# A minibinder for an alphaproteobacterial head-tail adaptor protein

The target, a head-tail adaptor protein from Alphaproteobacteria: MRAGKLDRLITIEEGKEVIDGHGGVTFVWSKFADLRAQIVQASTEEFIRAYGALDETIIIFRTHYIDGVATSHRVVFQGEPFNVKELKEIGRRVGLEIRCVRQA

The starting binder, a 90-residue helical design: NNGAKAAQDAINDLVVGEVALMVYEMLESKELADIVRAAKGKKKLVEMIVKEMAKEYGLTKAQIKKLRRRLKENVDHPDFVGLVDNILNQ

Computed backbone of the complex, before any changes:
Amino acid sequence: MRAGKLDRLITIEEGKEVIDGHGGVTFVWSKFADLRAQIVQASTEEFIRAYGALDETIIIFRTHYIDGVATSHRVVFQGEPFNVKELKEIGRRVGLEIRCVRQA
Amino acid sequence: NNGAKAAQDAINDLVVGEVALMVYEMLESKELADIVRAAKGKKKLVEMIVKEMAKEYGLTKAQIKKLRRRLKENVDHPDFVGLVDNILNQ
Repeated sequence: MRAGKLDRLITIEEGKEVIDGHGGVTFVWSKFADLRAQIVQASTEEFIRAYGALDETIIIFRTHYIDGVATSHRVVFQGEPFNVKELKEIGRRVGLEIRCVRQA
Repeated sequence: NNGAKAAQDAINDLVVGEVALMVYEMLESKELADIVRAAKGKKKLVEMIVKEMAKEYGLTKAQIKKLRRRLKENVDHPDFVGLVDNILNQ
């Protein structure tokens, strides 16, 4: 029997923007879904080389397809939040690839 | 009873979803290359993949029916076609 490659755990969170009366903006995050995921690609070296000491991590997660994920969500992986930059469906409703950048 | 049947149907959906994603992974890694090269047409390709997955994972008749439907929905999708073509062009 072949085991699947979704061997990591991620949480997708949805946020609501809260604007105070003094021009501040904060996000309130809550759980949207917990998913098993595969790390398809992770790289910080291209950003460091191109922009010096910039600490930007790109991770592409591959997951089962789930409705409702949007670029307004974030992904929490190993306690670190990542902004969702791009979503790509795999096949017809079979999977998702979620391109993420570490939240500064 | 109806609760048990609903739970079993949900389990079947999860199993079939995981197997369908694994088919894409196995096409990408070319583990299904022999099946892809042997199949004559898309209908035969789906049939042969379903048979292989049913054997590999011990799928029930209900799961086989769901998987066949899922792969029929995908066999013409550009992602699926692209992976098959990559195998055939080697």

The site combines the target's N-terminal stretch, Met1 to Leu6, with strands bearing Arg36, Gln38 and Arg62 to His64, and the segment from Glu89 to Gly95. The binder meets it mainly with helix 1. None of these binders has been made or assayed, so every structure and binding outcome is a computed prediction.

Each round mutates the best binder so far, the incumbent, and is judged against it.

## Helix 1 and its neighbors

Can you tell me whether G17N, E18M, E28K and R70E together make binding tighter or looser? Far looser, by prediction, with no reliable placement on the target. In the incumbent, Glu18 and Glu28 form salt bridges with the target's Arg36 and Arg62, while Gly17 and Arg70 only graze the site. Removing both bridging acids probably hurts, though no mutation is tested separately.

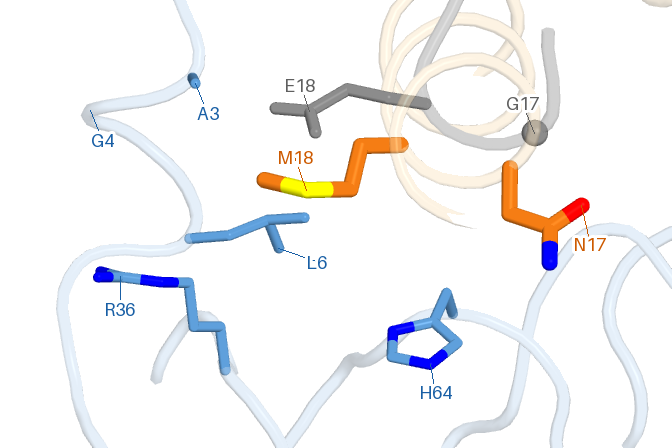
E18M and G17N near the target's Leu6, Arg36 and His64, with old side chains gray, new ones orange and target residues blue. Each close-up shows one of several predicted models, with close polar atoms joined by dashes; the text goes by what most predictions agree on, which may be fewer bonds.

Do you think L21R, Y24H and E31Y leave the target more firmly held? No, much less firmly in the model, which finds no dependable pose. The incumbent's Leu21 rests on the target's Leu6 and Val94, its Tyr24 covers target Ile90, Gly91 and Val94, and its Glu31 pairs with target Arg2. Charged or polar replacements plausibly suit those nonpolar surfaces poorly, and tyrosine cannot form the salt bridge.

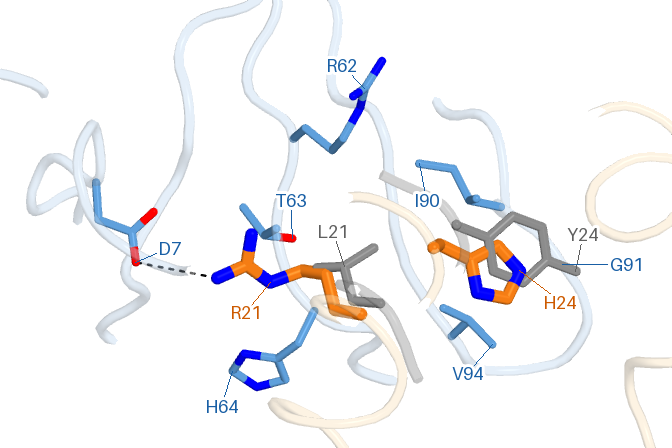
L21R and Y24H beside the target's Arg62, His64, Ile90 and Val94.

Does the variant with L21M, M22E, R69K and N74Q show enhanced affinity? No, predicted affinity is diminished. The binder's Met21 leaves the target's Leu6 for Arg62, His64 and Gly95, while keeping Val94. Its Glu22 gains a salt bridge to target Arg2, Gln74 preserves the backbone hydrogen bond to target Arg92, and position 69 stays out of contact. These contacts do not readily explain the decline.

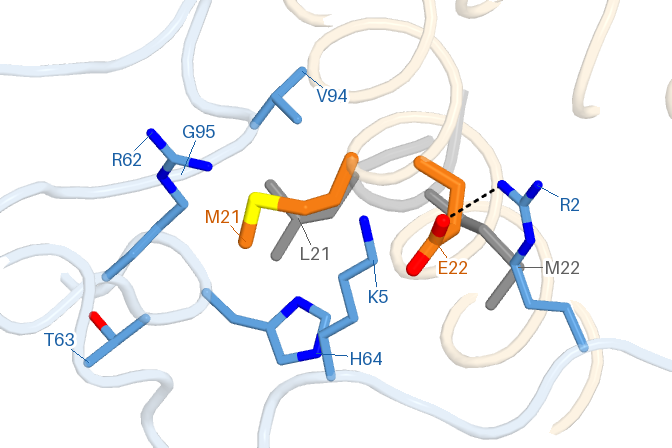
L21M and M22E with the target's Arg2, Arg62, His64 and Val94.

Tighter or looser with E18Q, E25D, E28M and D79N? Looser, the model says. The binder's Asp25 gains a salt bridge to the target's Arg62, but Met28 gives one up, and Gln18 loses the bridge to target Arg36. Binder Asn79 holds the target's Gly91 as aspartate did, and binder Leu14 now meets target His64. The lost charge pairs may outweigh the gains.

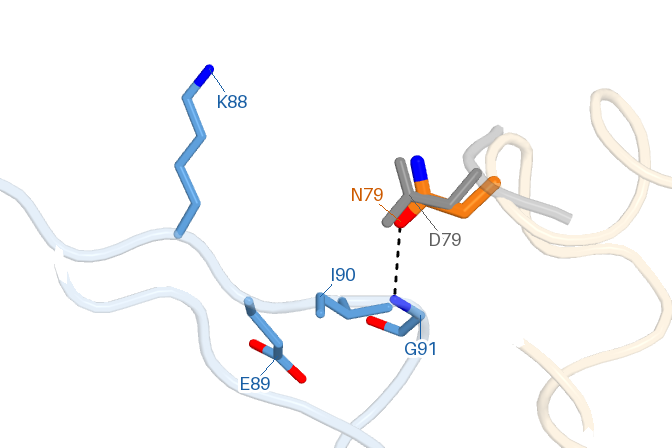
D79N beside the target's Glu89, Ile90 and Gly91.

Would E73Q alone secure the target more firmly? No, about as firmly, by prediction, so the starting design remains the incumbent. Both glutamate and glutamine merely brush the target's Arg92, which suggests that this charge contributes little here.

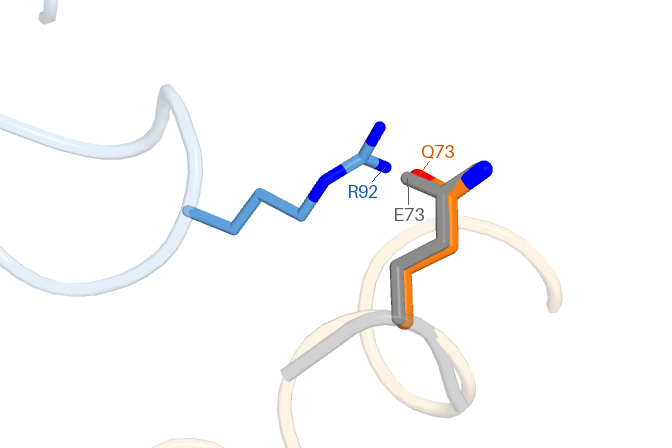
E73Q next to the target's Arg92.

## The patch around the target's Leu6 and His64

Does L21F enhance affinity? Yes, predicted affinity is enhanced, and this variant becomes the incumbent. The phenylalanine keeps leucine's contacts with the target's Leu6 and Val94 and extends to Arg62, Thr63, His64 and Gly95. The broad ring probably covers this patch more fully. Elsewhere, binder Glu25 gains a salt bridge to target Arg2 and a hydrogen bond to the target's Lys5 backbone, while binder Tyr57 stops leaning on that arginine.

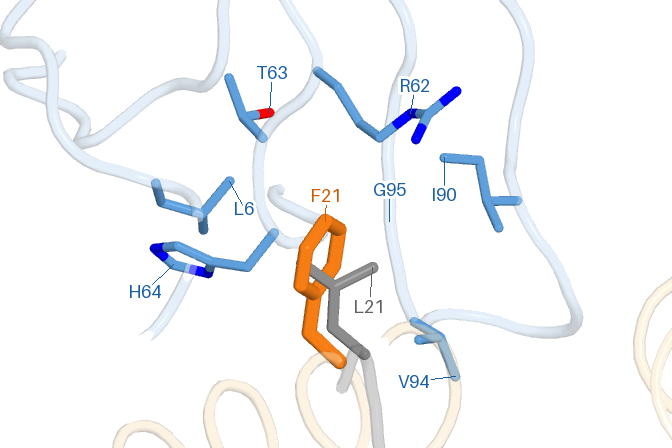
L21F among the target's Leu6, Arg62, Thr63, His64, Val94 and Gly95.

Which way does binding move with E25Y, E28K and E31D? It is predicted to be far looser, with no trustworthy pose. The incumbent's Glu25 and Glu31 pair with the target's Arg2, and its Glu28 with Arg62. One acid is removed, one reversed and one shortened, which likely spoils the match to a positively charged surface.

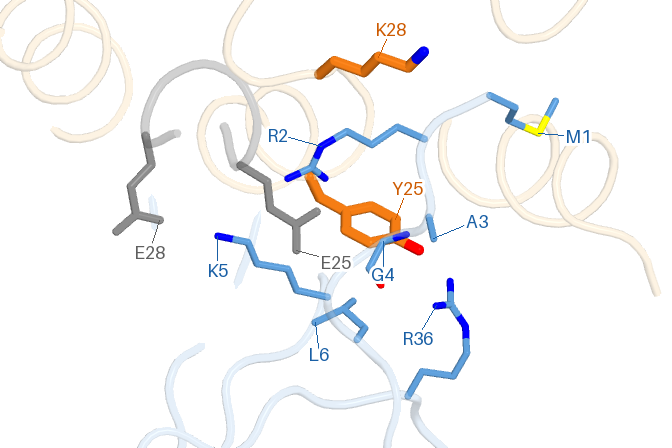
E25Y and E28K, laid onto the earlier design's pose, with the target's Arg2, Lys5 and Arg36.

I'm curious whether E18W, F21V and M22D give a firmer hold; what do you expect? Firmer, says the model, and all three are carried forward. The binder's Trp18 trades a salt bridge with the target's Arg36 for broad contact with Leu6, Arg36 and His64. The smaller Val21 gives up target Thr63 and Gly95 but keeps the rest of its patch.

Binder Asp22 hydrogen-bonds to the backbone of target Lys5, where methionine lay against Arg2 and Gly4. The binder's Glu25 shifts its salt bridge to that lysine, and its Leu14 meets target His64. Tryptophan may supply the coverage that valine surrenders, but the credit belongs to the group.

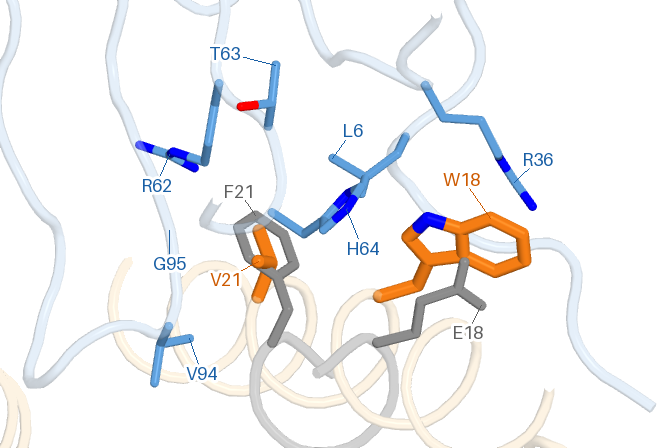
F21V and E18W against the target's Leu6, Arg36, Arg62, His64 and Val94.

Is affinity enhanced by W18M, R70Y, E73Q and D79H? No, it is sharply diminished in the prediction, and the binder finds no settled position. The incumbent's Arg70 and Glu73 hardly reach the target, whereas its Trp18 covers a broad patch and its Asp79 hydrogen-bonds to the target's Gly91 backbone. Those latter two replacements are the likelier causes.

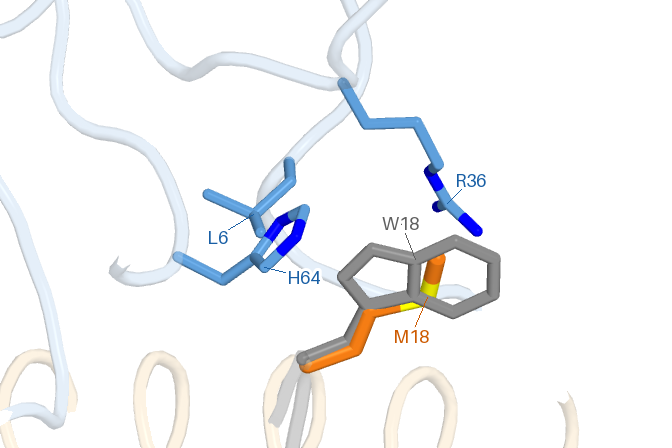
W18M, laid onto the earlier design's pose, near the target's Leu6, Arg36 and His64.

Would you call binding tighter or looser with A4K, W18M, V21F and D22M? Looser, as computed. The binder's Phe21 regains its wide footprint, but Met18 keeps only the target's His64, and Met22 moves to target Arg2, abandoning the Lys5 backbone. Binder Glu25 loses its salt bridge to that lysine, and position 4 makes no lasting contact either way. The ring at 21 apparently cannot offset the other changes.

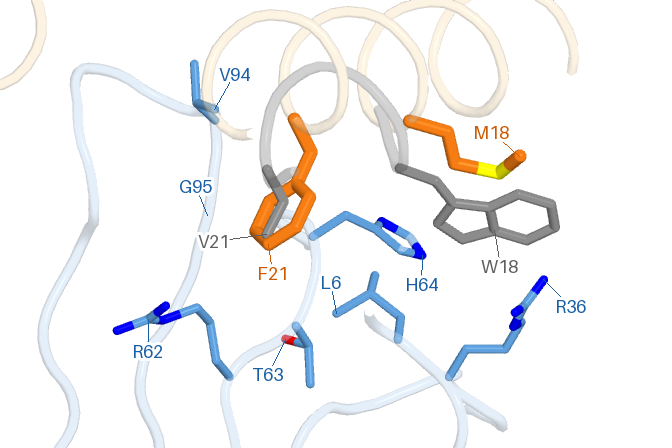
V21F and W18M with the target's Leu6, Arg36, Arg62, His64 and Val94.

Do W18M, D22K and E25K leave the target more firmly bound? No, far less firmly by prediction, with no credible pose. Besides losing its tryptophan, the binder places lysines where its Asp22 and Glu25 engaged the target's Lys5. Repulsion between like charges is a reasonable suspect.

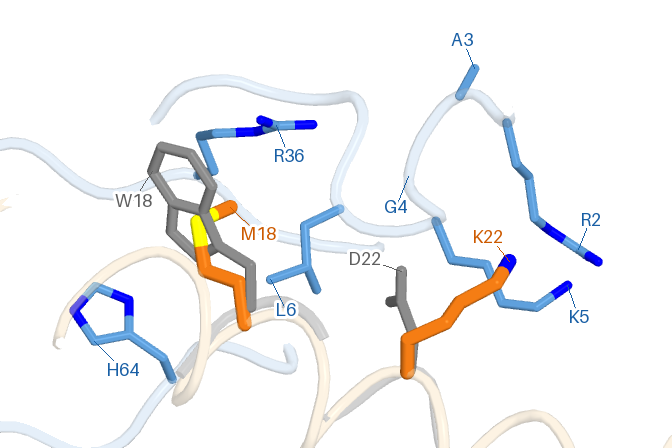
W18M and D22K, laid onto the earlier design's pose, near the target's Lys5, Leu6, Arg36 and His64.

Does L14S raise affinity? No, predicted affinity falls steeply. The binder's Leu14 lies against the target's His64, which serine scarcely reaches, and binder Glu25 switches its salt bridge from target Lys5 to Arg62. The loss is large for so modest a contact, so leucine may also help seat helix 1.

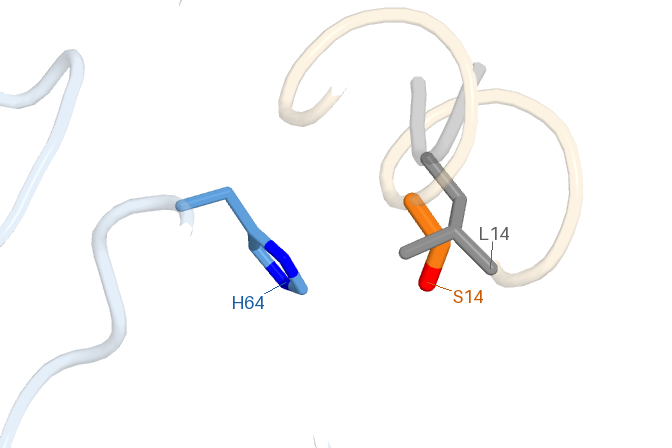
L14S beside the target's His64.

## The target's Arg2, Lys5 and Arg92

Will Y24D, E31W, E56L and E73H tighten or loosen binding? They are predicted to loosen it greatly, leaving the pose uncertain. The incumbent's Tyr24 covers the target's Ile90 and Val94, an unpromising place for a charge, and its Glu31 bridges to target Arg2 and Lys5. Binder Glu56 bonds to that arginine backbone to backbone, and Glu73 is peripheral. Lost packing and lost charge could both contribute.

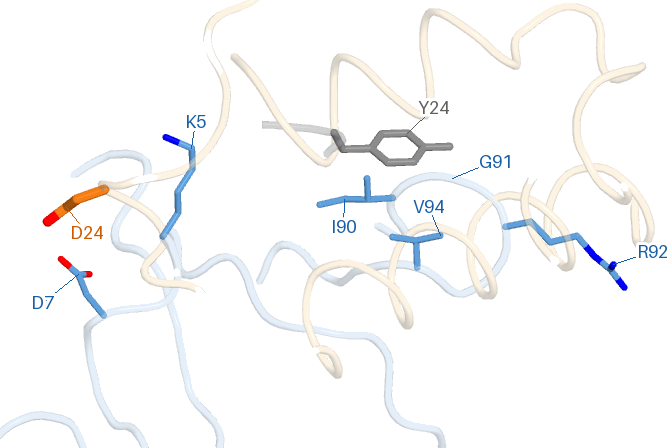
Y24D, laid onto the earlier design's pose, near the target's Ile90, Gly91 and Val94.

Might L14F, E25Q, E31S and N74V grip the target more firmly? No, the modelled grip is far weaker, and no pose is convincing. The binder loses the acids that pair with the target's Lys5 and Arg2, along with the asparagine that hydrogen-bonds to the target's Arg92 backbone. Amid those losses, we cannot judge whether phenylalanine at 14 suits target His64.

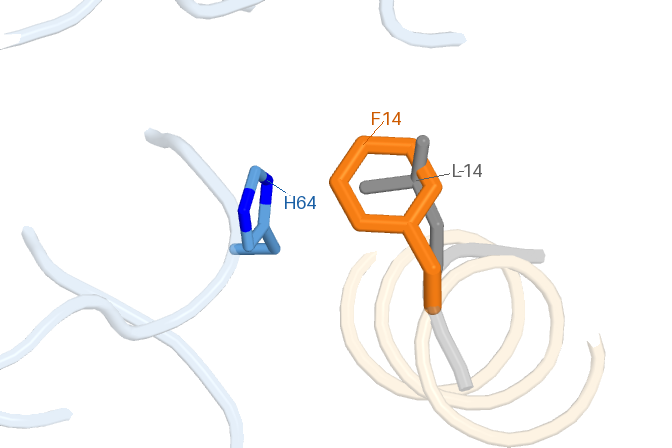
L14F next to the target's His64.

Does K44E improve affinity? No, computed affinity is comparable, and the incumbent stays. Neither side chain at this helix 3 position makes steady contact with the target, which probably explains why a charge reversal matters so little.

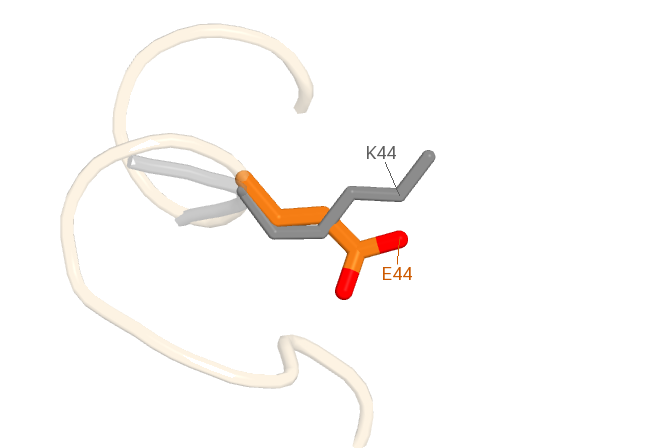
K44E, with no target residue close enough to be drawn.

And E25R: tighter or looser? Far looser, the prediction says. The binder's arginine touches the target's Lys5 and Gln38, but the salt bridge to Lys5 is gone, and binder Asp22 and Met26 lose that lysine too. This single mutation suggests that a positive charge here disrupts the whole arrangement around the lysine.

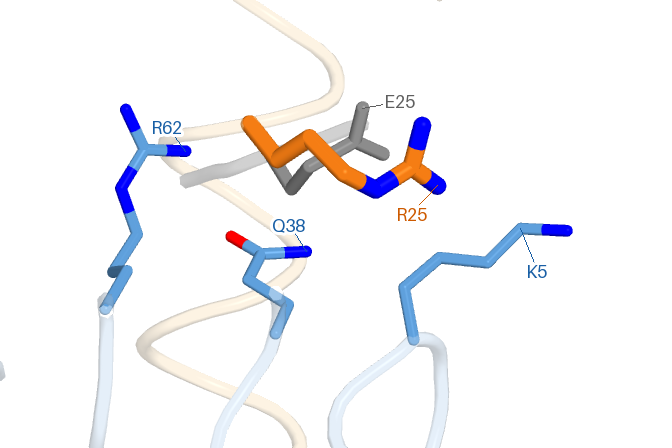
E25R among the target's Lys5, Gln38 and Arg62.

Do E25D, K44E, E52K and H77A leave the target held more firmly? Yes, more firmly in the model, and this variant becomes the incumbent. The binder's Asp25 keeps the salt bridge to target Lys5, adds one to Arg62 and hydrogen-bonds to Gln38. Its Ala77 gives up histidine's hold on target Gly91 but stays against Arg92, which now pairs with binder Asp76. Positions 44 and 52 remain out of contact.

Aspartate at 25 is an appealing explanation, but it is never isolated. It also appears in the earlier variant that loses Glu18 and Glu28 and is predicted to bind more weakly, so context seems to matter.

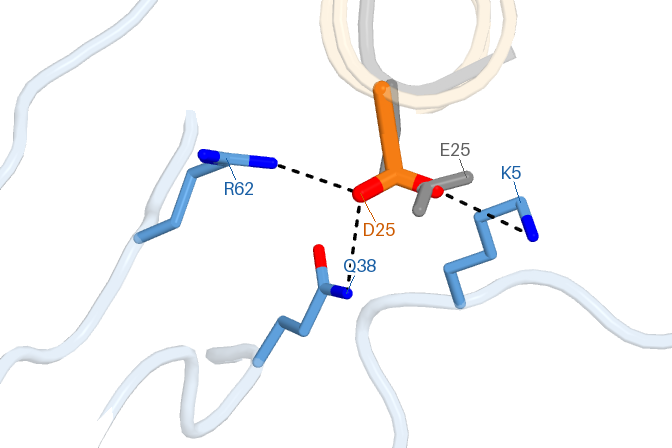
E25D with the target's Lys5, Gln38 and Arg62.

Is affinity enhanced with E56S, Y57N, R70D and P78E? No, predicted affinity is greatly diminished, and the binder cannot be placed with confidence. The incumbent's Glu56 and Tyr57 both lie against the target's Arg2, the glutamate also forming a salt bridge. Its Arg70 hydrogen-bonds to the target's Arg93 backbone, while Pro78 only skims target Arg92. The shorter replacements probably cannot preserve those interactions.

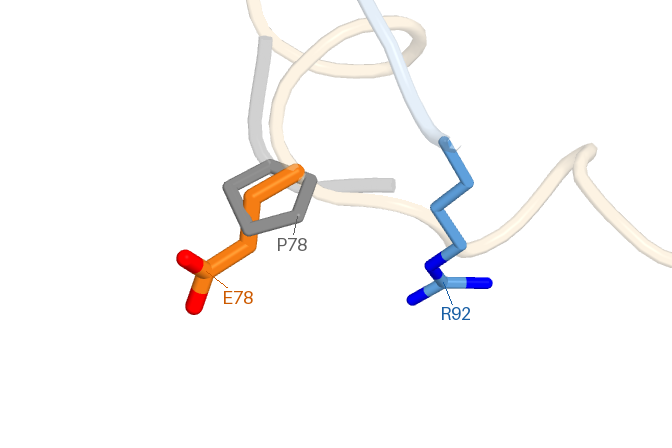
P78E, laid onto the earlier design's pose, near the target's Arg92.

Should we expect tighter or looser binding from A20D, D22Q and Y24M? Much looser, by computation, with no reliable pose. The binder's Ala20 sits just beside the target's nonpolar Val94, where a charge may be unwelcome. The variant also replaces the aspartate bonded to the target's Lys5 backbone and the ring covering target Ile90 and Gly91. Any of these could be responsible.

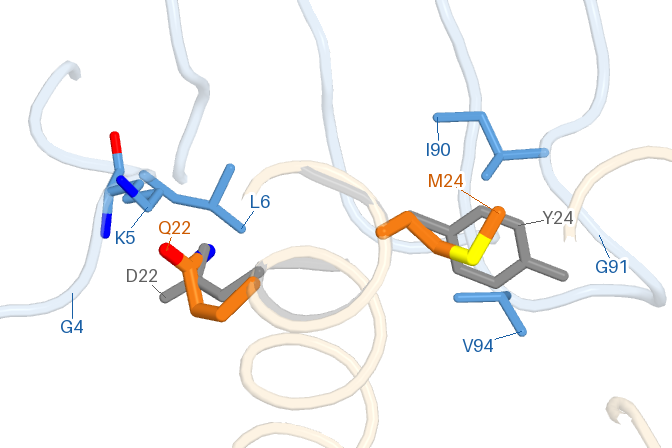
D22Q and Y24M, laid onto the earlier design's pose, near the target's Lys5, Ile90, Gly91 and Val94.

## The whole interface

The best design overall is the incumbent from round 17: NNGAKAAQDAINDLVVGWVAVDVYDMLESKELADIVRAAKGKKELVEMIVKKMAKEYGLTKAQIKKLRRRLKENVDAPDFVGLVDNILNQ

It differs from the start by E18W, L21V, M22D, E25D, K44E, E52K and H77A. It is predicted to bind far better, and its modelled interface is a confident one.

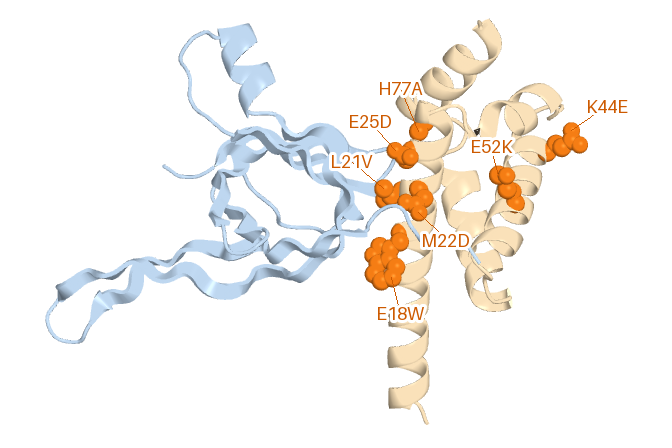
The final complex, with the target pale blue, the binder pale orange and side chains that differ from the start as orange spheres.

The predictions favor a helix 1 with a nonpolar face: Leu14 against the target's His64, Trp18 across its Leu6, Arg36 and His64, and Tyr24 over its Ile90, Gly91 and Val94. Between them, binder position 21 suits phenylalanine alongside Glu18, or valine alongside Trp18 and Asp22.

Around that face, the predictions favor acids. The binder's Asp22, Asp25, Glu28, Glu31 and Glu56 engage the target's Arg2, Lys5 and Arg62, with binder Met26 and Tyr57 adding packing. Along the target's Gly91 to Arg93, the binder's Arg70, Asn74 and Asp79 offer hydrogen bonds to the backbone, and its Asp76 pairs with the arginine at 92.

The clearest things to avoid, each tested alone, are serine at binder position 14 and arginine at 25. Evidence from combined mutations also argues against positive charge at 22 or 28, charge at 20, 21 or 24, and giving up the rings at 18 and 24. The predictions favor keeping the nonpolar face intact and meeting the target's basic side chains with well-placed acids.